Student: The target is a cold shock domain-containing protein from Actinomycetes: MVQATVRQWDEDEGWGIIDSEETPGGCWANFSMIEMPGYRFLTAGDSVILEWEAGEQDGFDYVAVRITPSPETSKG

The starting nanobody, numbered sequentially along its chain, is: QVQLQESGGGLVQPGGSLRLSCIASGRTFDLLLMGWFRQVPGKERTFVSGIFWKKGRIYYVNSVKGRFTISRDRAKNTVYLQMNSLKPEDTAVYYCAAFLRSTREFYWGQGTQVTVSS

Co-folded model of the target and the binder:
């Protein structure tokens, strides 16, 4: 599991790309992988905890297994 | 705003089937996602299945894949959930859910009870 940031999210189709230091090039993710209280869509720039595995999806070398809320504090 | 009306719940035996329906009215031009969540007393409401409205992309939670099938009638802003091979662990209140693009919020039906018991 790693700290990650949402690069982009396609709201119309429920998928997106998440960036982390452990997934160079980006990690593909979809709506069913999001496990958050109050359940909501991701937005570009959101901080999340990413569980990932190696695998090819739409030209990306990493695929999300689970996405949970980051206990993020202010990034001052 | 959108209003949601569910129907089709009930009591069935293990291995049985039920079909849920949900009709959306109001700001339906703004629908982004329509689908189903469920809630067991004392636990959080969890995703079951949904259809992203523009192109029809469908997702299921893993525990229902192969047993539940979501479908829609776009002209009537209606979704259906065909629930086959029901198990006691599927017992919950099932909520129809809609997510609107402009408000970025979920809207909920009143819920329909599904009970799977021998």
């Amino acid at each position: 599991m790693v700290q990650a940031t949402v690069r982009q999210w396609d709201e119309d189709e429920g998928w997106g790309i998440i960036d982390s230091e452990e997934t160079p090039g980006g990690c593909w993710a979809n709506f069913s992988m999001i496990e958050m209280p109050g359940y909501r869509f991701l937005t570009a720039g959101d901080s999340v905890i990413l569980e990932w595995e190696a695998g090819e999806q739409d030209g990306f070398d990493y695929v999300a297994v689970r996405i949970t809320p980051s206990p993020e504090t202010s990034k001052g | 705003q959108v209003q949601l009306q569910e129907s089709g719940g009930g009591l069935v035996q293990p291995g049985g089937s039920l079909r849920l329906s949900c009709i959306a009215s109001g700001r339906t031009f703004d629908l982004l996602l329509m689908g189903w969540f469920r809630q067991v007393p004392g636990k959080e409401r969890t995703f079951v299945s949904g259809i992203f409205w523009k192109k029809g992309r469908i997702y299921y939670v893993n525990s229902v894949k192969g047993r539940f099938t979501i479908s829609r009638d776009r002209a009537k802003n209606t979704v259906y959930l065909q629930m086959n091979s029901l198990k006691p662990e599927d017992t919950a209140v099932y909520y129809c859910a809609a997510f609107l693009r402009s408000t970025r919020e979920f809207y909920w039906g009143q819920g329909t009870q599904v009970t799977v018991s021998s």

Tutor: All the structures and the effects of each replacement come from computational predictions, not measurements.

Student: What does Phe52Leu/Tyr59Gln do to the nanobody?

Tutor: It is predicted to be severely damaging. Both original CDR2 rings rest on target Gly14 and Phe31, and Tyr59 hydrogen-bonds to the target's Glu13 backbone. Without them, no reliable pose emerges.

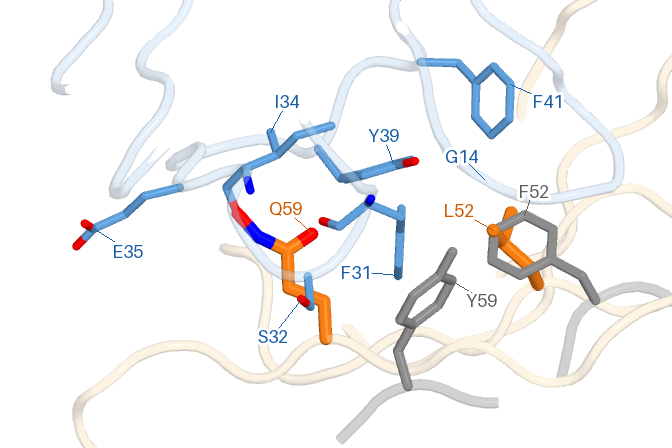
Phe52Leu/Tyr59Gln near target Gly14, Phe31 and Phe41, with old side chains gray, new ones orange and target residues blue. In every panel, a dashed line is a polar contact in that particular model; only those that persist from model to model count as bonds in the text.

Student: And Leu32Met/Phe99Ile?

Tutor: This pair is predicted to be tolerated, without gain, so it is not kept. Both positions trade target Phe41 for Tyr39, apparently exchanging one hydrophobic contact for another.

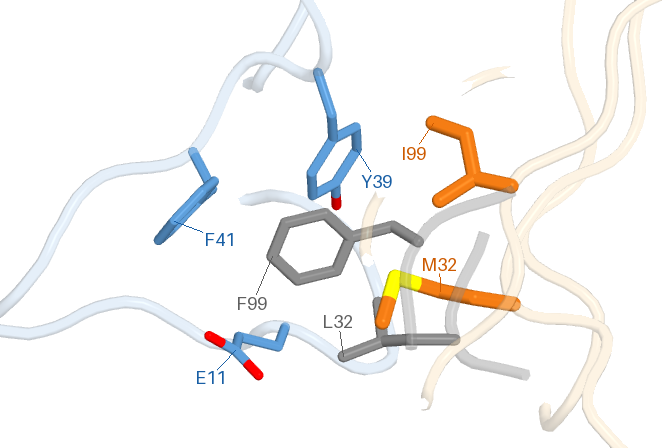
Leu32Met/Phe99Ile beside target Glu11, Tyr39 and Phe41.

Student: What about Arg57Ser/Arg101Phe?

Tutor: The prediction is that it is damaging. The arginines' salt bridges to target Glu13 and Asp12 disappear, suggesting that this acidic loop favors positive partners.

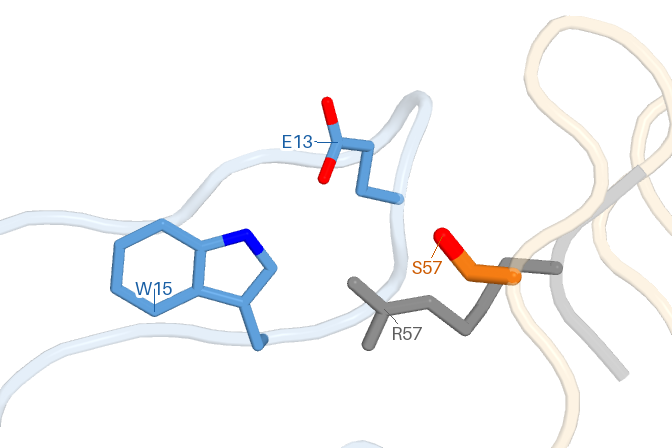
Arg57Ser beside target Glu13 and Trp15.

Student: How does Phe106Leu fare?

Tutor: It comes out as tolerated, and the starting design stays. Either side chain only grazes the target from CDR3, and three other binder residues leave target Phe41 at no apparent net cost.

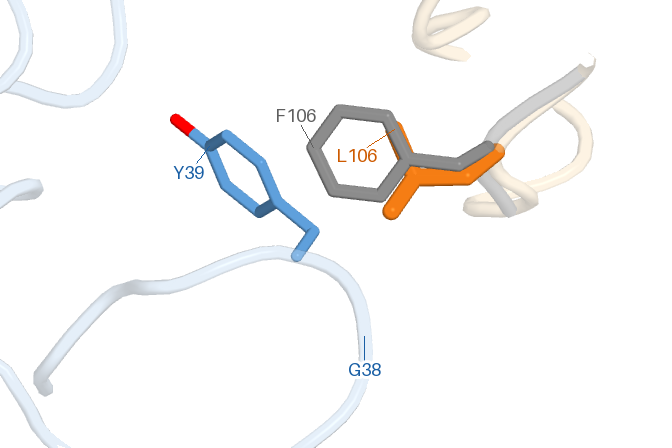
Phe106Leu near target Gly38 and Tyr39, with the old binder laid onto the new pose.

Student: And Leu33Gln?

Tutor: That replacement is predicted to be damaging. In CDR1, Leu33 lies against target Phe31 and Phe41. Glutamine retains only Phe31 and the pose shifts, probably because a polar amide suits these rings poorly.

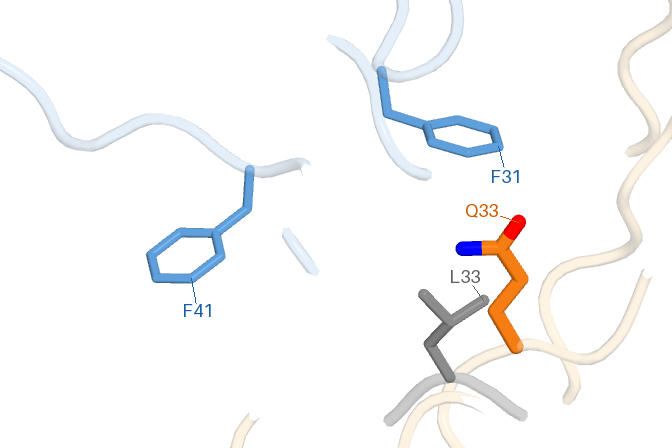
Leu33Gln beside target Phe31 and Phe41.

Student: What happens with Leu33Glu/Arg101Leu?

Tutor: It is predicted to be highly damaging, leaving no dependable pose. A charge beside target Phe31 and the loss of the salt bridge to target Asp12 could both contribute.

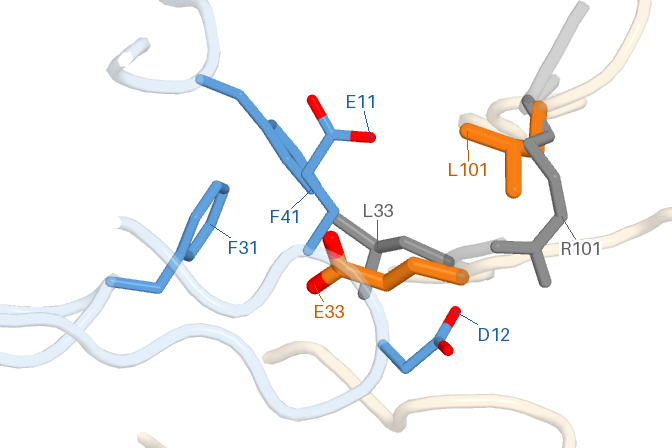
Leu33Glu/Arg101Leu laid onto the earlier pose, near target Asp12, Phe31 and Phe41.

Student: And Phe106Asp?

Tutor: This is predicted to be advantageous and becomes the best design so far. Aspartate makes no lasting contact, so the benefit seems indirect. The pose shifts: binder Leu32 and Leu33 meet target Tyr39, binder Arg57 gains a salt bridge to target Asp58, and several contacts with target Phe41 vanish.

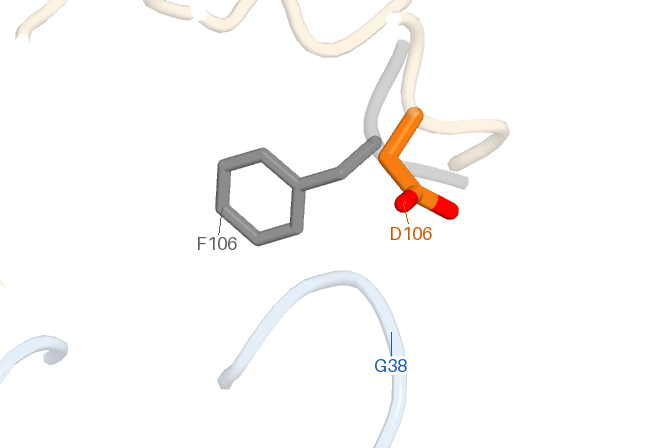
Phe106Asp near target Gly38, with the old binder laid onto the new pose.

Student: With Asp106 in place, what does Leu32Ile/Phe99Gln/Arg104Lys do?

Tutor: The combination is predicted to be damaging. Binder positions 32 and 99 lose their packing against target Tyr39, and Lys104 reaches that ring but lacks arginine's salt bridge to target Glu11. Any of these losses could matter.

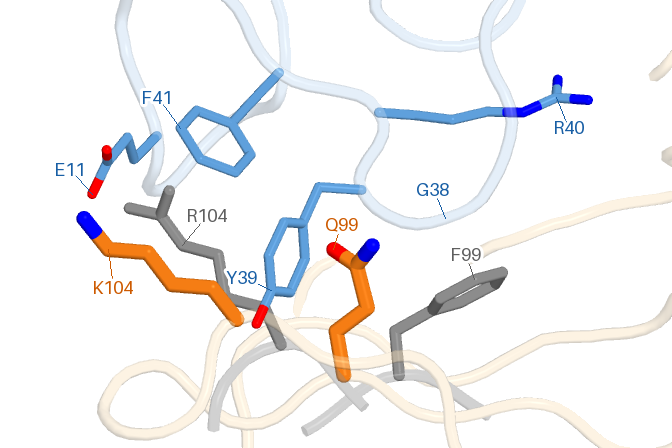
Arg104Lys and Phe99Gln near target Glu11, Tyr39 and Phe41.

Student: And Leu32Gly/Phe52Met/Phe99Arg?

Tutor: It too is predicted to be damaging. Arg99 hydrogen-bonds to the backbone of target Tyr39, but Gly32 loses that residue, and Met52 covers less of the target than phenylalanine. The lost packing may outweigh the gains.

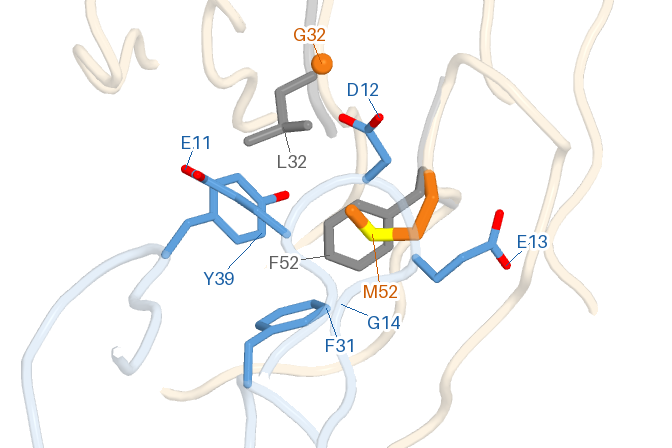
Phe52Met and Leu32Gly near target Glu13, Phe31 and Tyr39.

Student: What about Leu32Pro alone?

Tutor: The predicted effect is damaging. Proline still touches target Tyr39, but binder Arg57 and Arg104 lose salt bridges to target Asp58 and Glu11, although binder Arg101 picks up the latter. Proline's rigid backbone may disturb how the loops sit.

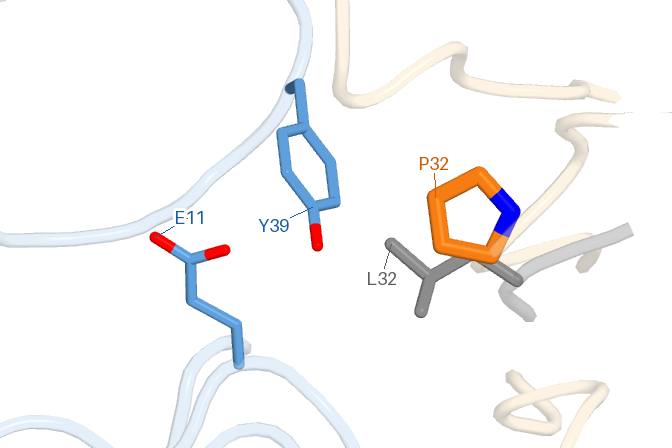
Leu32Pro beside target Glu11 and Tyr39.

Student: How does Leu33Tyr/Tyr59Leu/Arg104Met fare?

Tutor: It is predicted to be severely damaging, and the binder cannot be placed with confidence. It removes side chains that bond to target Glu13 and Glu11 while adding bulk beside target Phe31, and these effects cannot be separated.

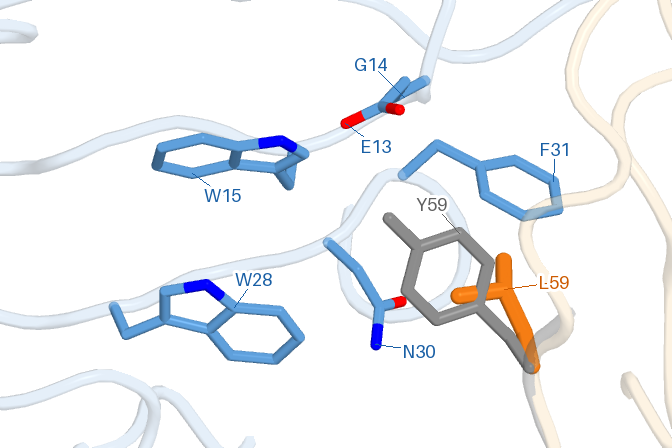
Tyr59Leu laid onto the earlier pose, near target Glu13, Trp28, Asn30 and Phe31.

Student: And Phe52Ser/Arg57Gly/Tyr59Phe?

Tutor: This variant is predicted to be very damaging, with no trustworthy pose. All three original residues hold target Glu13, through ring packing, a salt bridge and a hydrogen bond respectively. Removing these together plausibly unseats CDR2.

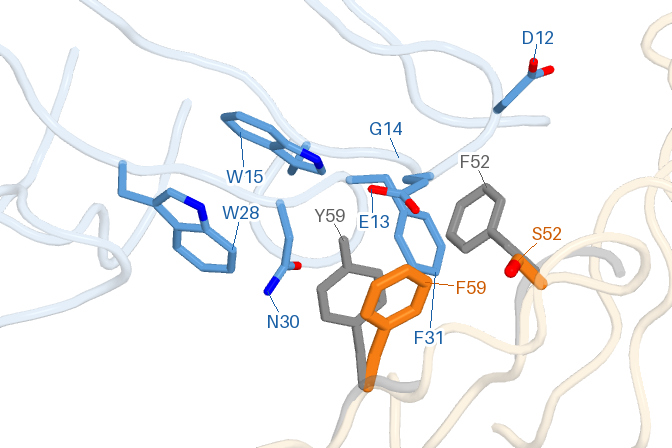
Tyr59Phe and Phe52Ser laid onto the earlier pose, near target Glu13, Gly14 and Phe31.

Student: What does Leu32Ser/Phe99Tyr/Asp106Val do?

Tutor: It is predicted to be strongly advantageous, and all three replacements carry forward. Ser32 hydrogen-bonds to target Tyr39, where leucine only packed. Tyr99 extends its contacts from that ring to target Phe31 and Arg40, while Val106 settles against target Gly38 and Tyr39. Together they seem to enclose the tyrosine better, though none can take sole credit.

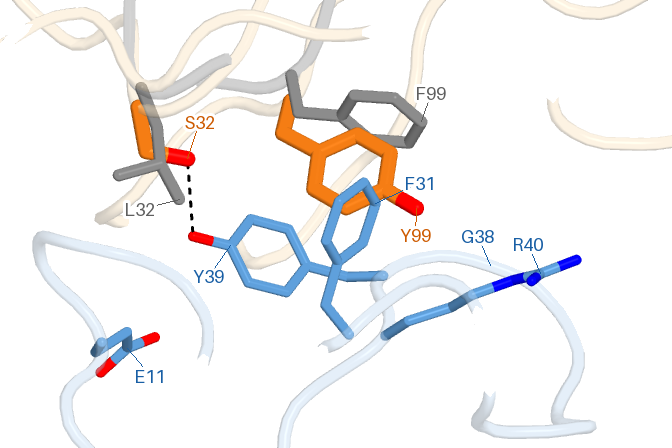
Phe99Tyr and Leu32Ser near target Phe31, Tyr39 and Arg40.

Student: And Lys55Arg on that design?

Tutor: It is predicted to be tolerated, but is not adopted. Lysine in CDR2 leans on target Asp12 and Glu13, while arginine forms salt bridges with both and with target Asp10. The contacts do not explain why this brings no gain.

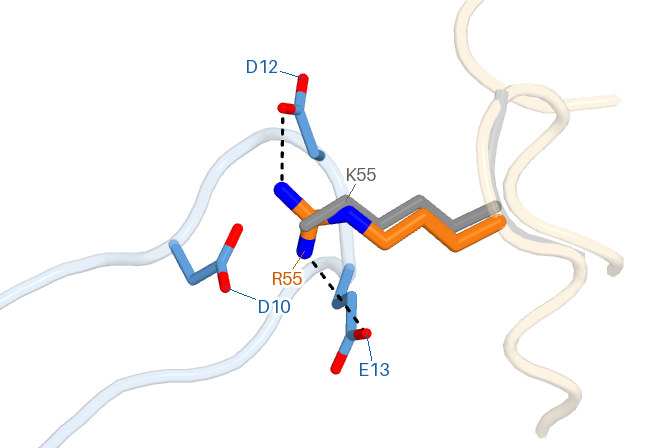
Lys55Arg beside target Asp10, Asp12 and Glu13.

Student: What about Leu31Ile/Leu100Glu?

Tutor: The pair is predicted to be advantageous, giving a new best design so far. Both before and after, binder position 31 has no stable contact and position 100 merely brushes target Tyr39, so the cause is unclear.

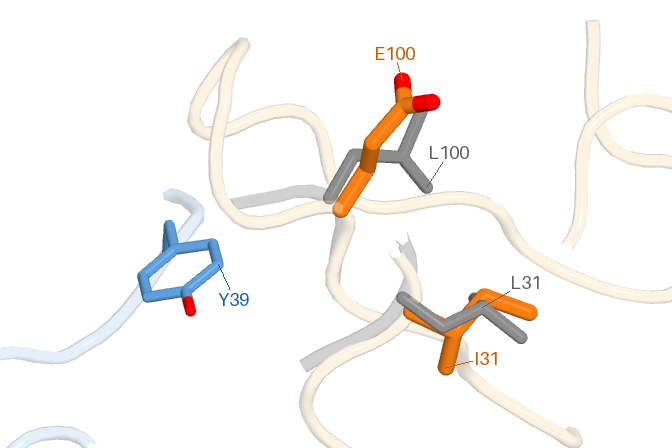
Leu100Glu and Leu31Ile with target Tyr39.

Student: And Tyr99Lys/Arg104Gln?

Tutor: These CDR3 replacements are predicted to be highly damaging. Lys99 lies on target Phe41 instead of Phe31 and Tyr39, and Gln104 offers target Glu11 a hydrogen bond in place of a salt bridge. The pose shifts and binder Ser32 loses its hydrogen bond, suggesting that the contacts around target Tyr39 depend on one another.

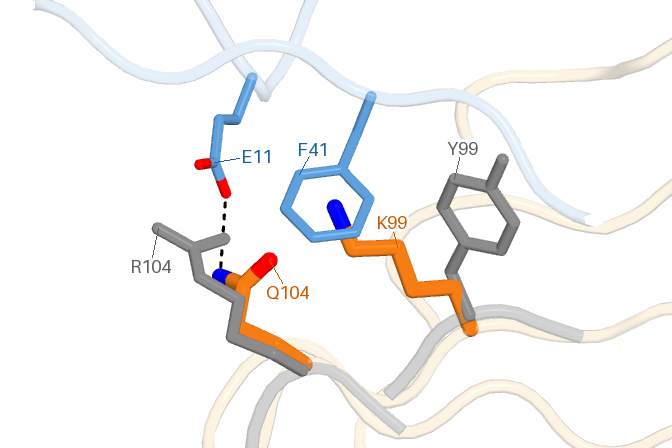
Tyr99Lys/Arg104Gln near target Glu11 and Phe41, with the old binder laid onto the new pose.

Student: How does Phe52Trp/Glu105Val fare?

Tutor: A severely damaging effect is predicted. Trp52 leaves target Gly14 and Phe31 for Trp15 and Trp28 as the pose moves, and binder Lys54 loses its salt bridge to target Asp12. The larger ring may not fit, although Val105, which hardly meets the target, could also contribute.

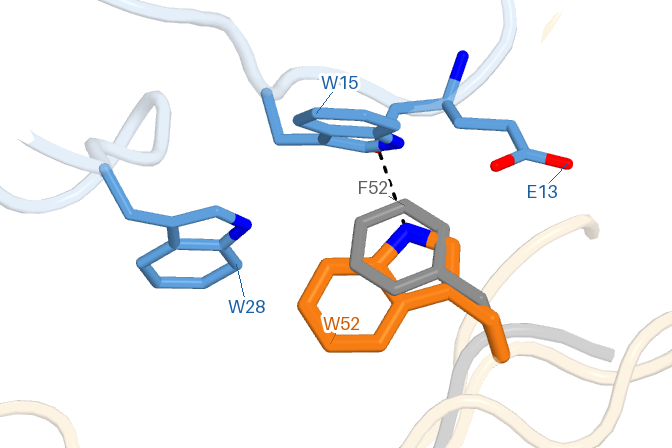
Phe52Trp near target Glu13, Trp15 and Trp28, with the old binder laid onto the new pose.

Student: And Phe52Tyr/Tyr59Lys/Tyr99Trp?

Tutor: That variant is predicted to be very damaging and yields no reliable pose. All three original rings touch target Phe31, so enlarging two and replacing the third with a charged chain may spoil a close fit.

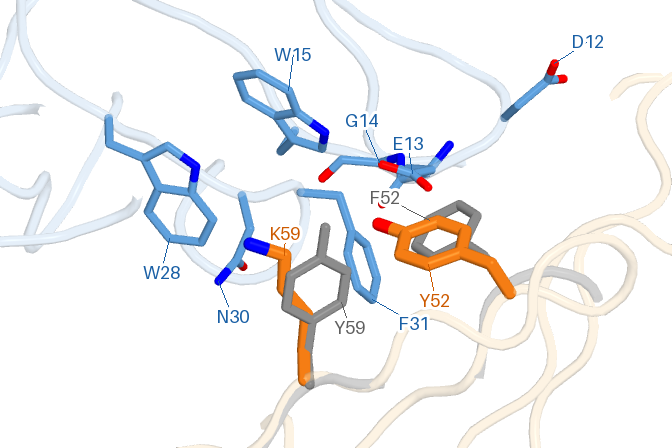
Phe52Tyr and Tyr59Lys laid onto the earlier pose, near target Glu13, Trp28 and Phe31.

Student: What about Phe52Gln/Tyr99Val/Arg101Lys?

Tutor: It is predicted to be severely damaging, again without a convincing pose. Lysine preserves the charge that pairs with target Asp12, so losing two rings against target Phe31 is the likelier, though unproven, cause.

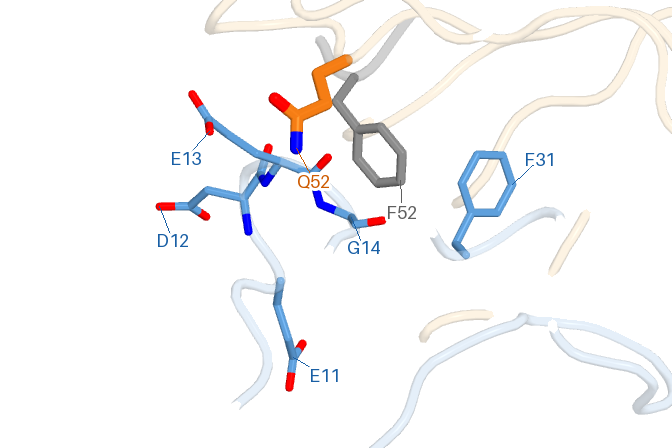
Phe52Gln laid onto the earlier pose, near target Asp12, Glu13, Gly14 and Phe31.

Student: Which design is best overall?

Tutor: The one carrying Leu31Ile/Leu32Ser/Phe99Tyr/Leu100Glu/Phe106Val, which has a confidently modelled interface and is predicted to be far better than the start: QVQLQESGGGLVQPGGSLRLSCIASGRTFDISLMGWFRQVPGKERTFVSGIFWKKGRIYYVNSVKGRFTISRDRAKNTVYLQMNSLKPEDTAVYYCAAYERSTREVYWGQGTQVTVSS

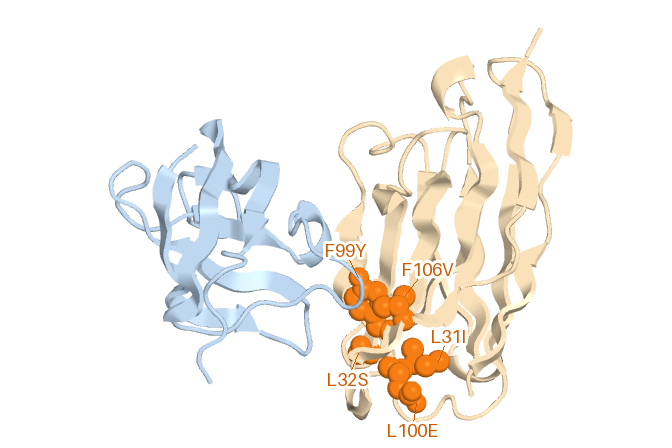
The final complex, with the target pale blue, the binder pale orange and side chains that differ from the start as orange spheres.

Student: So what does this target want from a binder?

Tutor: The predictions favor hydrophobic packing around target Phe31, supplied by binder Leu33, Phe47, Phe52, Tyr59 and Tyr99, with Tyr59 also bonding to the target's Glu13 backbone. They favor positive side chains at binder positions 54, 57, 101 and 104, facing target Glu11, Asp12, Glu13 and Asp58. Around target Tyr39, they favor the combination of a small hydrogen-bonding residue at binder position 32, tyrosine at 99 and valine at 106.

They argue against a polar residue at binder position 33, proline at 32, and giving up the salt-bridging arginines. Every variant altering binder Phe52 or Tyr59 fares worse, though always alongside other replacements, so both rings are safest left in place.